Engineer: The target is a DUF1508 domain-containing protein from Lactobacillus sp. KimC2: MTTKSKYLIQVTDSENNKVYFEREEKWRLYFSSALFIAKLFDTYEEAEKTAKVVKKSVRKTSKVEITYTKEEKC

The starting nanobody, numbered sequentially along its chain, is: QVQLVESGGGLVQAGGSLRLSCAASGSTDGDNDMGWYRQAPGKERELVAAISSGGVTYYADSVKGRFTISRDNAKNTVYLQMNSLKPEDTAVYYCNFDLYRISGNEIRYKRYWGKGTPVTVSS

Computed backbone of the complex, before any changes:
């Protein structure tokens, strides 16, 4: 991965369980609890567009948030 | 901080099997992912398979159905069972350990690499 910050979409249910948006295939959305598989967006605006679609697809008790990730040098 | 030791590579005939192992030691506490990449001569390193500490797996299309990743969290050790090997699987296989730090709406991580274990599949 690059050292640039990226954005991903996190969905938290009412019991504080977290999953990350992975991909859209046709008209179906896929999620995973694993961070390495989460879709990374280059800009907040790109993530926001997809987050609106995700928000319509999840239970209204779930929180949809845009989170950023950054690699730290070892 | 984190050291990775790979083993299990070698020379095998096409159709054969190998089992790779990689043990992580040092400062390994926290949410993490482990996986295997490979790099053939003249090519870029590519992700082969990965597994989260929670057991979620990923496989590259080229290895699905033939390779199986698993891990022993108590030993911080990841395994790659490679079956039905083909000459195009020939590469140096590298183990990785990604250690995550999650704070608010920020996710930081460090990626550690092993030295690599060569695999040669003869036709």
């Amino acid at each position: 991965m690059t050292t640039k910050s990226k954005y991903l979409i996190q969905v938290t249910d009412s019991e504080n369980n977290k999953v990350y948006f992975e991909r859209e295939e046709k008209w179906r959305l896929y999620f995973s609890s694993a961070l390495f598989i989460a879709k990374l967006f280059d800009t907040y605006e790109e993530a926001e567009k997809t987050a609106k679609v995700v928000k319509k697809s999840v239970r209204k008790t779930s929180k949809v948030e845009i989170t950023y990730t950054k690699e730290e040098k070892c | 901080q984190v050291q990775l030791v790979e083993s299990g590579g070698g020379l095998v005939q096409a159709g054969g099997s190998l089992r790779l192992s990689c043990a992580a030691s040092g400062s390994t506490d926290g949410d993490n992912d482990m996986g295997w990449y490979r790099q053939a001569p003249g090519k870029e390193r590519e992700l082969v398979a990965a597994i989260s500490s929670g057991g979620v797996t990923y496989y590259a299309d080229s290895v699905k159905g033939r390779f199986t990743i698993s891990r022993d969290n108590a030993k911080n050790t990841v395994y790659l069972q490679m079956n039905s090997l083909k000459p195009e699987d020939t590469a140096v296989y590298y183990c990785n350990f990604d250690l995550y730090r999650i704070s608010g709406n920020e996710i930081r991580y460090k990626r550690y690499w092993g030295k690599g274990t060569p695999v040669t599949v003869s036709s």

Analyst: All structures and outcomes here come from computation, not from experiment.

Engineer: Would you expect N105→D, in CDR3, to help this binder engage the target?

Analyst: No, it should hinder engagement severely. N105 makes a backbone hydrogen bond with target Y68, and the mutant has no reliable pose. Aspartate could make the same bond, so that contact doesn't explain the loss.

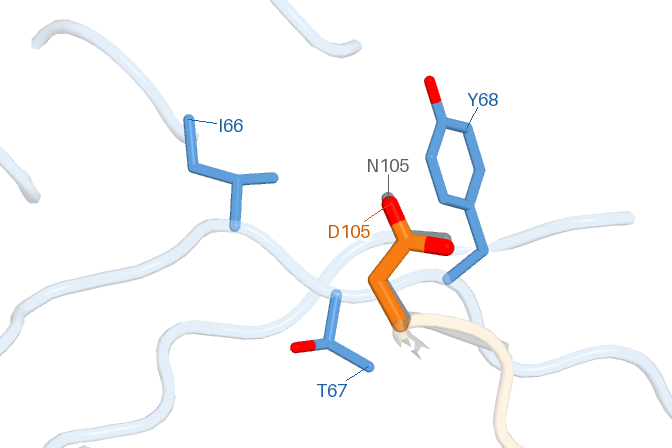
N105→D, with the old side chain gray, the new one orange, and target I66, T67 and Y68 blue. Each close-up shows one of several predicted models, with close polar atoms joined by dashes; the text follows the consensus of the predictions, so the two can differ.

Engineer: Were the binder to carry S52→A, Y100→F, E106→K and Y109→Q, how would it fare?

Analyst: Likely far worse. The original residues touch target F36, L35, Y68 and the K70 to E72 stretch, respectively. The mutant can't be placed with confidence, and no single mutation can be blamed.

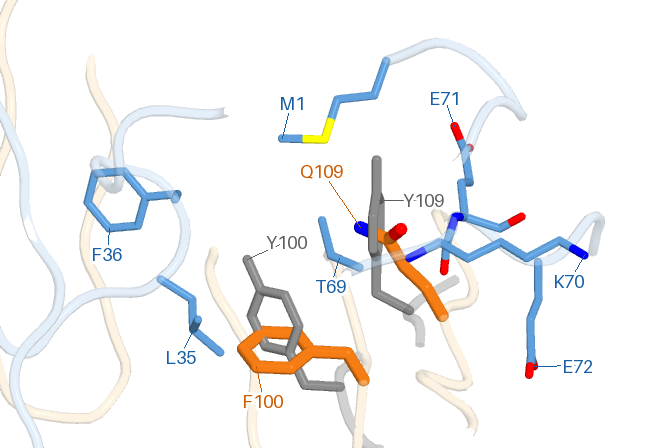
Y109→Q and Y100→F laid onto the earlier pose, near target L35, F36 and T69 to E72.

Engineer: Do D33→S, V56→P, K110→R and R111→S make it bind better?

Analyst: No, predicted binding drops. Binder positions 33 and 56 still meet target F36 and A34, while position 110 shifts from target E72 to C74. These contacts reveal no clear culprit.

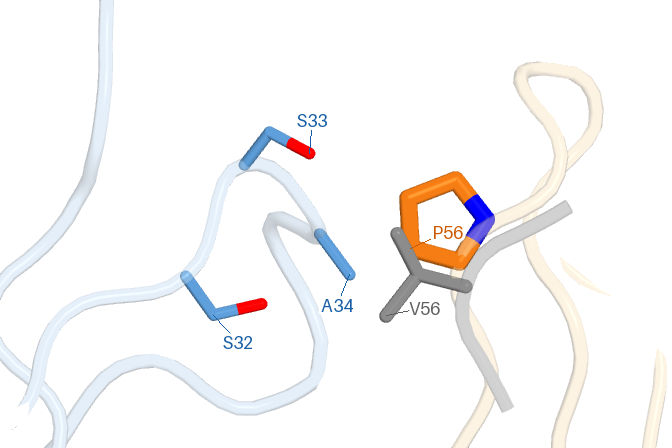
V56→P beside target S32, S33 and A34.

Engineer: Is the mutant with D98→Q and Y109→F, both in CDR3, worth pursuing?

Analyst: Yes, it is predicted to bind better and becomes the working design. Like the tyrosine, F109 lies against target K70 and E71 and makes backbone hydrogen bonds with K70 and E72, so the hydroxyl looks dispensable. Position 98 has no stable target contact before or after. Either mutation could be responsible.

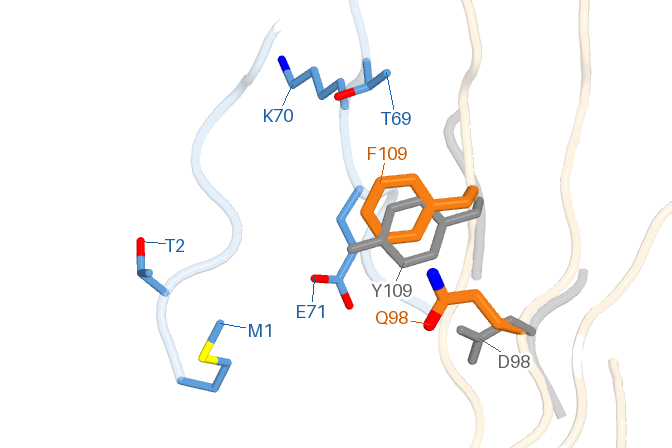
Y109→F and D98→Q with target M1, T2, T69, K70 and E71.

Engineer: If the working design carried D33→S alone, would binding get stronger?

Analyst: Yes, modelled binding strengthens, and the mutation is kept. This CDR1 residue gives up a hydrogen bond to the backbone of target F36 but still rests against that residue. Binder Y100 gains contact with F36, and binder I102 with target L35. A small, neutral side chain may suit this hydrophobic helix better than a carboxylate.

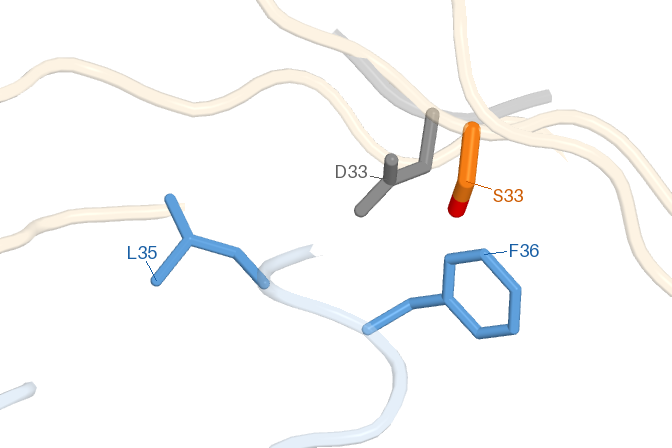
D33→S beside target L35 and F36.

Engineer: Would you expect I51→L, Y58→D, R108→Y and R111→K to loosen the binder's hold?

Analyst: No, the predicted hold tightens, and all four carry forward. R108 had a salt bridge with target E72 but sat near the positive K70. Tyrosine lies against both, perhaps relieving repulsion. D58 touches target I37 as well as F36, L51 still only grazes F36, and K111 meets target E71 without the former salt bridge. Their individual contributions are unresolved.

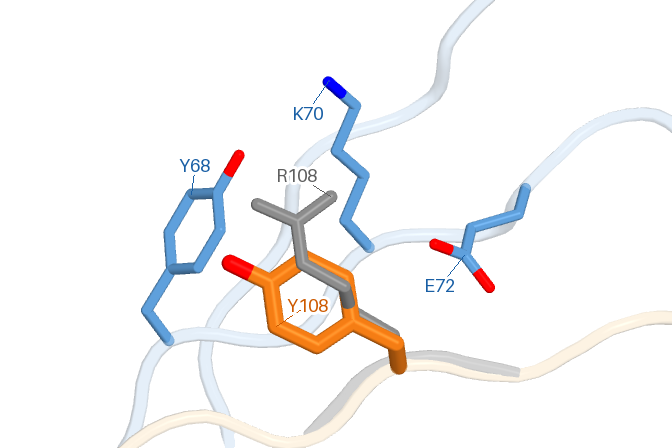
R108→Y with target Y68, K70 and E72.

Engineer: Should L51→I, V56→F, N105→Y and Y112→W help engagement?

Analyst: No, they should hinder it greatly. V56 had rested on target A34 and Y112 on target C74, while the other two made only glancing contact. No dependable pose emerges. Three side chains grow, so crowding is possible, but that is a guess.

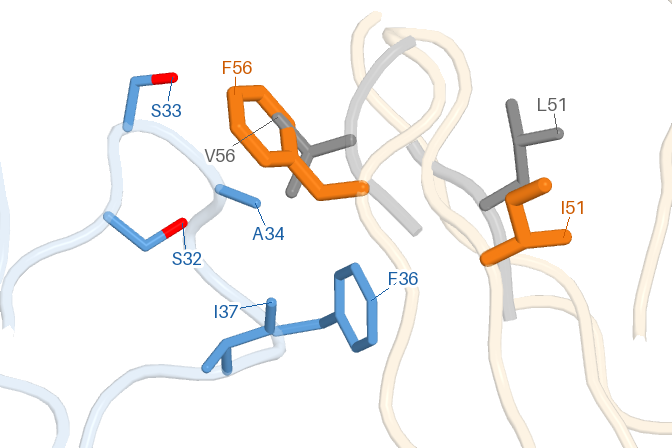
V56→F and L51→I near target S32 to A34, F36 and I37.

Engineer: How would D31→E, S52→A, D58→K and E106→L fare against the working design?

Analyst: Likely worse, despite added contacts. K58 forms a salt bridge with target E22, E31 settles against target L35, and L106 reaches target T69, while A52 stays on target F36. Binder I107 loses a backbone hydrogen bond to T69, which may contribute.

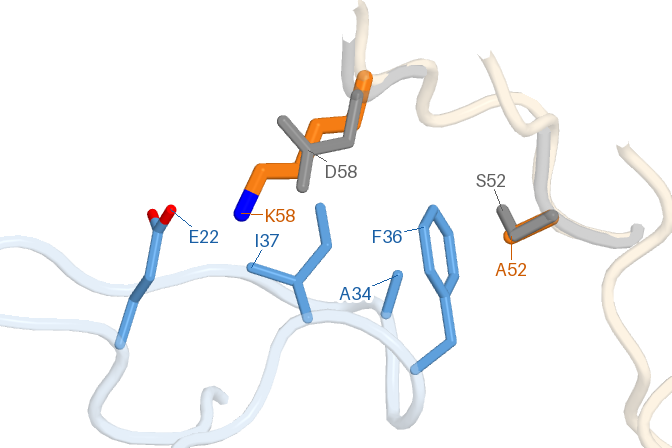
D58→K and S52→A with target E22, A34, F36 and I37.

Engineer: Does V56→P by itself improve binding?

Analyst: No, computed binding is worse. Both residues touch A34 in a target loop, so the contacts don't explain it. Proline restricts the backbone and lacks an amide hydrogen, which might disturb CDR2.

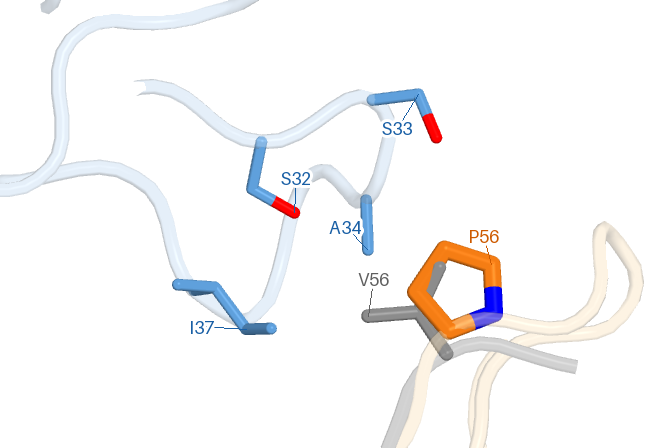
V56→P near target S32, S33, A34 and I37.

Engineer: Is a mutant with L51→F, D58→G, Y100→R and F109→M worth pursuing?

Analyst: No, it is predicted to bind far worse, with no trustworthy pose. Y100 had covered target L35 and F36 and hydrogen-bonded to the F36 backbone, while F109 lay along target K70 and E71. Losing those rings could be costly, though the two CDR2 mutations may matter too.

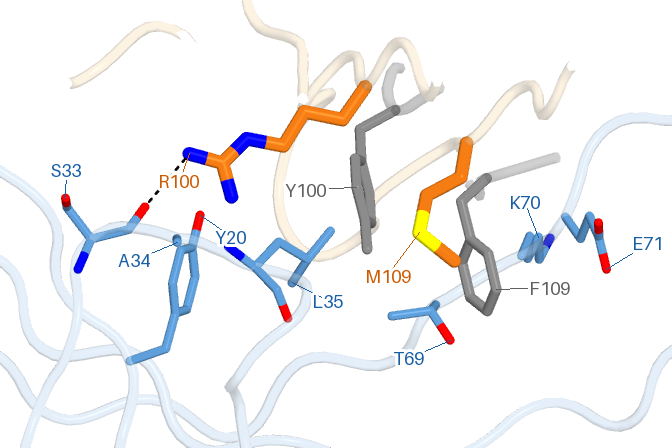
F109→M and Y100→R with target Y20, S33 to L35 and T69 to E71.

Engineer: With K110→R in CDR3, would binding get stronger?

Analyst: No, it is expected to stay about the same, so lysine remains. Arginine keeps the contact with target E72 and adds a salt bridge. Such pairs compete with water, which may cancel the benefit.

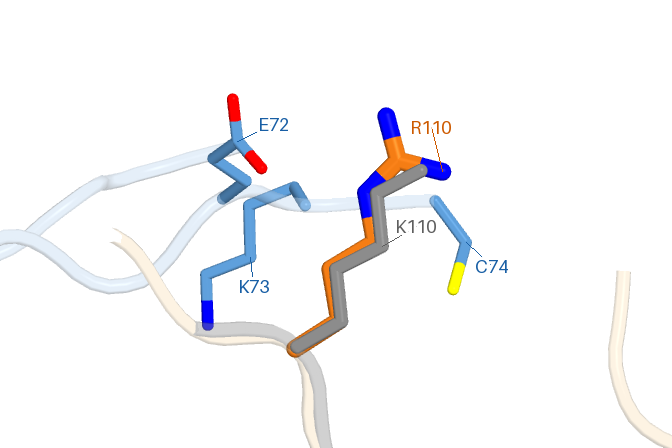
K110→R beside target E72, K73 and C74.

Engineer: Would L51→Y and Y112→K loosen the hold?

Analyst: Yes, the modelled hold loosens. Position 51 loses its faint touch on target F36, position 112 leaves target C74, and binder K111 comes off target E71. The ring at 112 may steady this end of CDR3, but its effect isn't isolated.

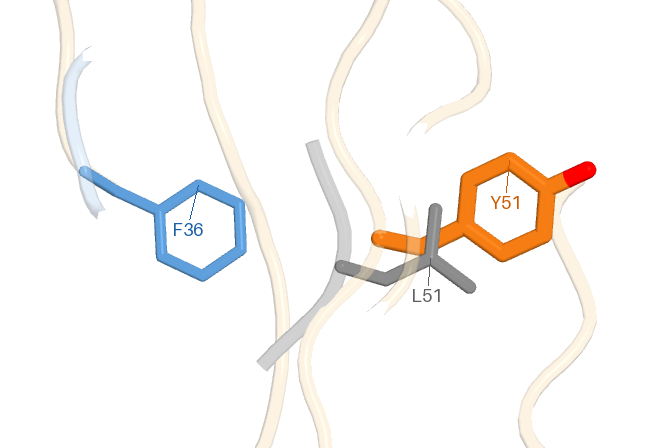
L51→Y with target F36.

Engineer: Would you expect D31→L, L51→I, Y108→R and F109→Y to help engagement?

Analyst: No, they should hinder it. L31 gains contact with target L35, and positions 51 and 109 keep their partners. R108 recovers its salt bridge with target E72 but again sits near the like-charged K70, and binder I107 loses its bond to target T69. That fits a preference for tyrosine at 108 without proving it.

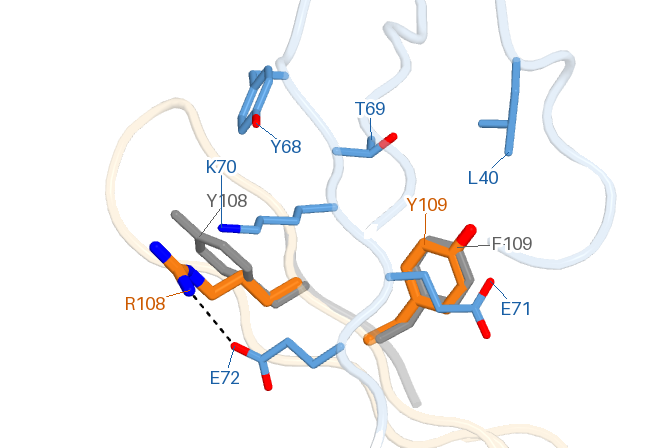
F109→Y and Y108→R with target L40 and Y68 to E72.

Engineer: Were the binder to carry I107→V, how would it fare?

Analyst: Likely on par with the working design, which keeps isoleucine. The shorter CDR3 side chain no longer reaches target L8 or T67, but retains contact with L35 and its backbone's hydrogen bonds to Y68, T69 and K70. Those retained interactions may matter more than the extra carbon.

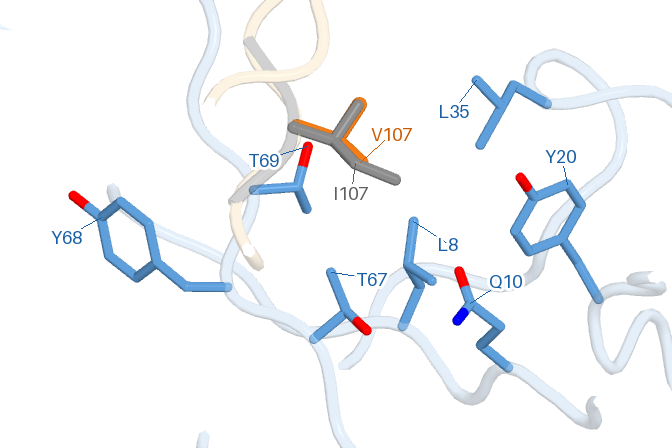
I107→V among target L8, Q10, Y20, L35 and T67 to T69.

Engineer: Does V56→G make it bind better?

Analyst: No, predicted binding falls sharply. Glycine loses the contact with target A34, and binder I107 loses target L8. Since I107→V gave up L8 harmlessly, the missing valine side chain or a floppier CDR2 is the likelier cause.

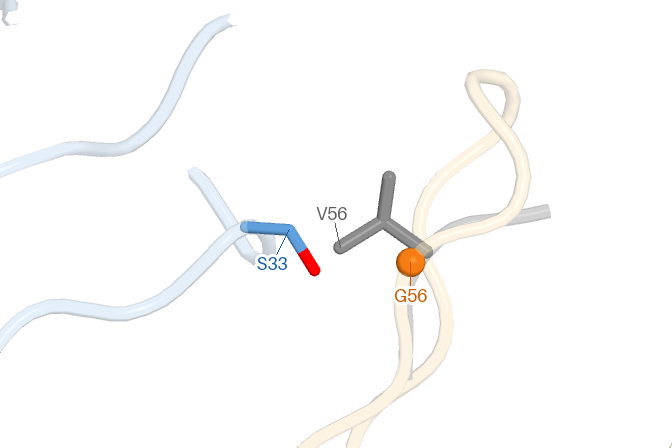
V56→G near target S33, with the old binder laid onto the new pose.

Engineer: Is E106→D with Y112→N worth pursuing?

Analyst: No, it is expected to bind much worse. D106 still touches target Y68, whereas N112 loses target C74. This again suggests that Y112 matters, although shortening E106 could also hurt.

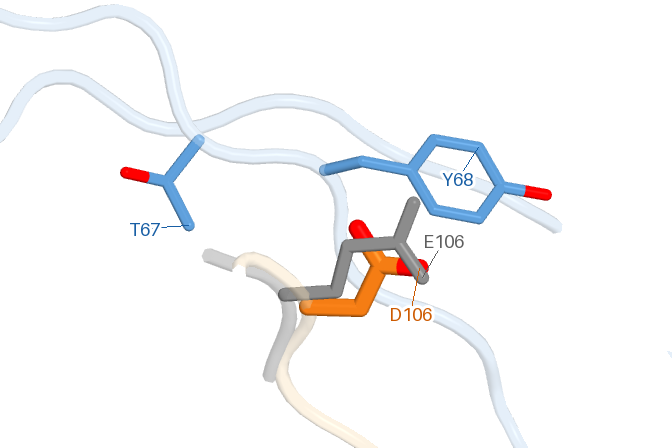
E106→D beside target T67 and Y68.

Engineer: If the binder carried K111→R, would binding strengthen?

Analyst: No, computed binding is about the same, and lysine stays. Both CDR3 residues rest against target E71. Arginine adds a salt bridge, with no evident benefit, just as at position 110.

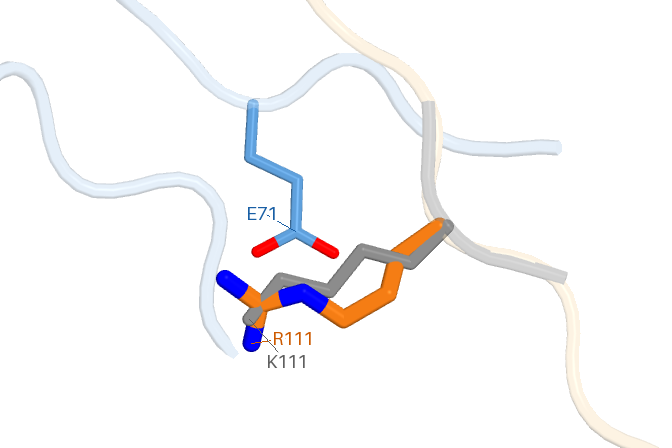
K111→R beside target E71.

Engineer: Which design comes out best overall?

Analyst: The one carrying D33→S, I51→L, Y58→D, D98→Q, R108→Y, Y109→F and R111→K. It has a confidently modelled interface and is predicted to bind far better than the start: QVQLVESGGGLVQAGGSLRLSCAASGSTDGDNSMGWYRQAPGKERELVAALSSGGVTDYADSVKGRFTISRDNAKNTVYLQMNSLKPEDTAVYYCNFQLYRISGNEIYFKKYWGKGTPVTVSS

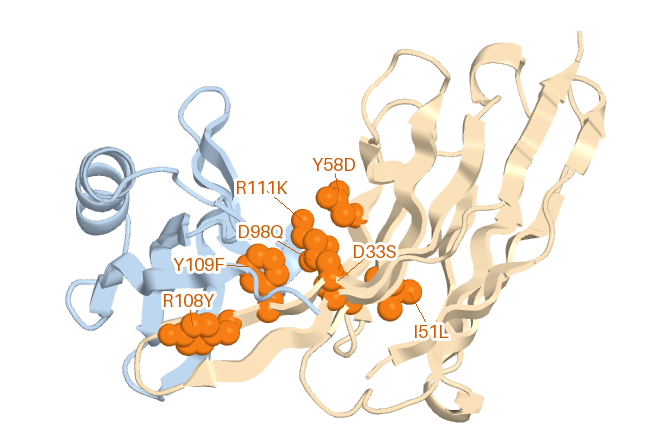
The whole final complex, with the target pale blue, the binder pale orange and side chains that differ from the start as orange spheres.

Engineer: What does this target want from a binder?

Analyst: The predictions favor a CDR3 that pairs with the target's backbone from Y68 to E72 through binder positions 107 and 109. Isoleucine or valine serves at 107. The best design has aromatic rings at 108, 109 and 112 and glutamate at 106, though the evidence for those comes from combined mutations.

They also favor enclosing target L35 and F36, with binder Y100 against both and the small S33, A50 and S52 around F36. Binder D58 extends that patch to target I37, and valine at 56 suits target A34.

They argue against glycine or proline at 56, aspartate at 33 or 105 and, less certainly, arginine at 108 or replacing Y112. Extra salt bridges from 110 or 111 to the target's glutamates bring no predicted gain.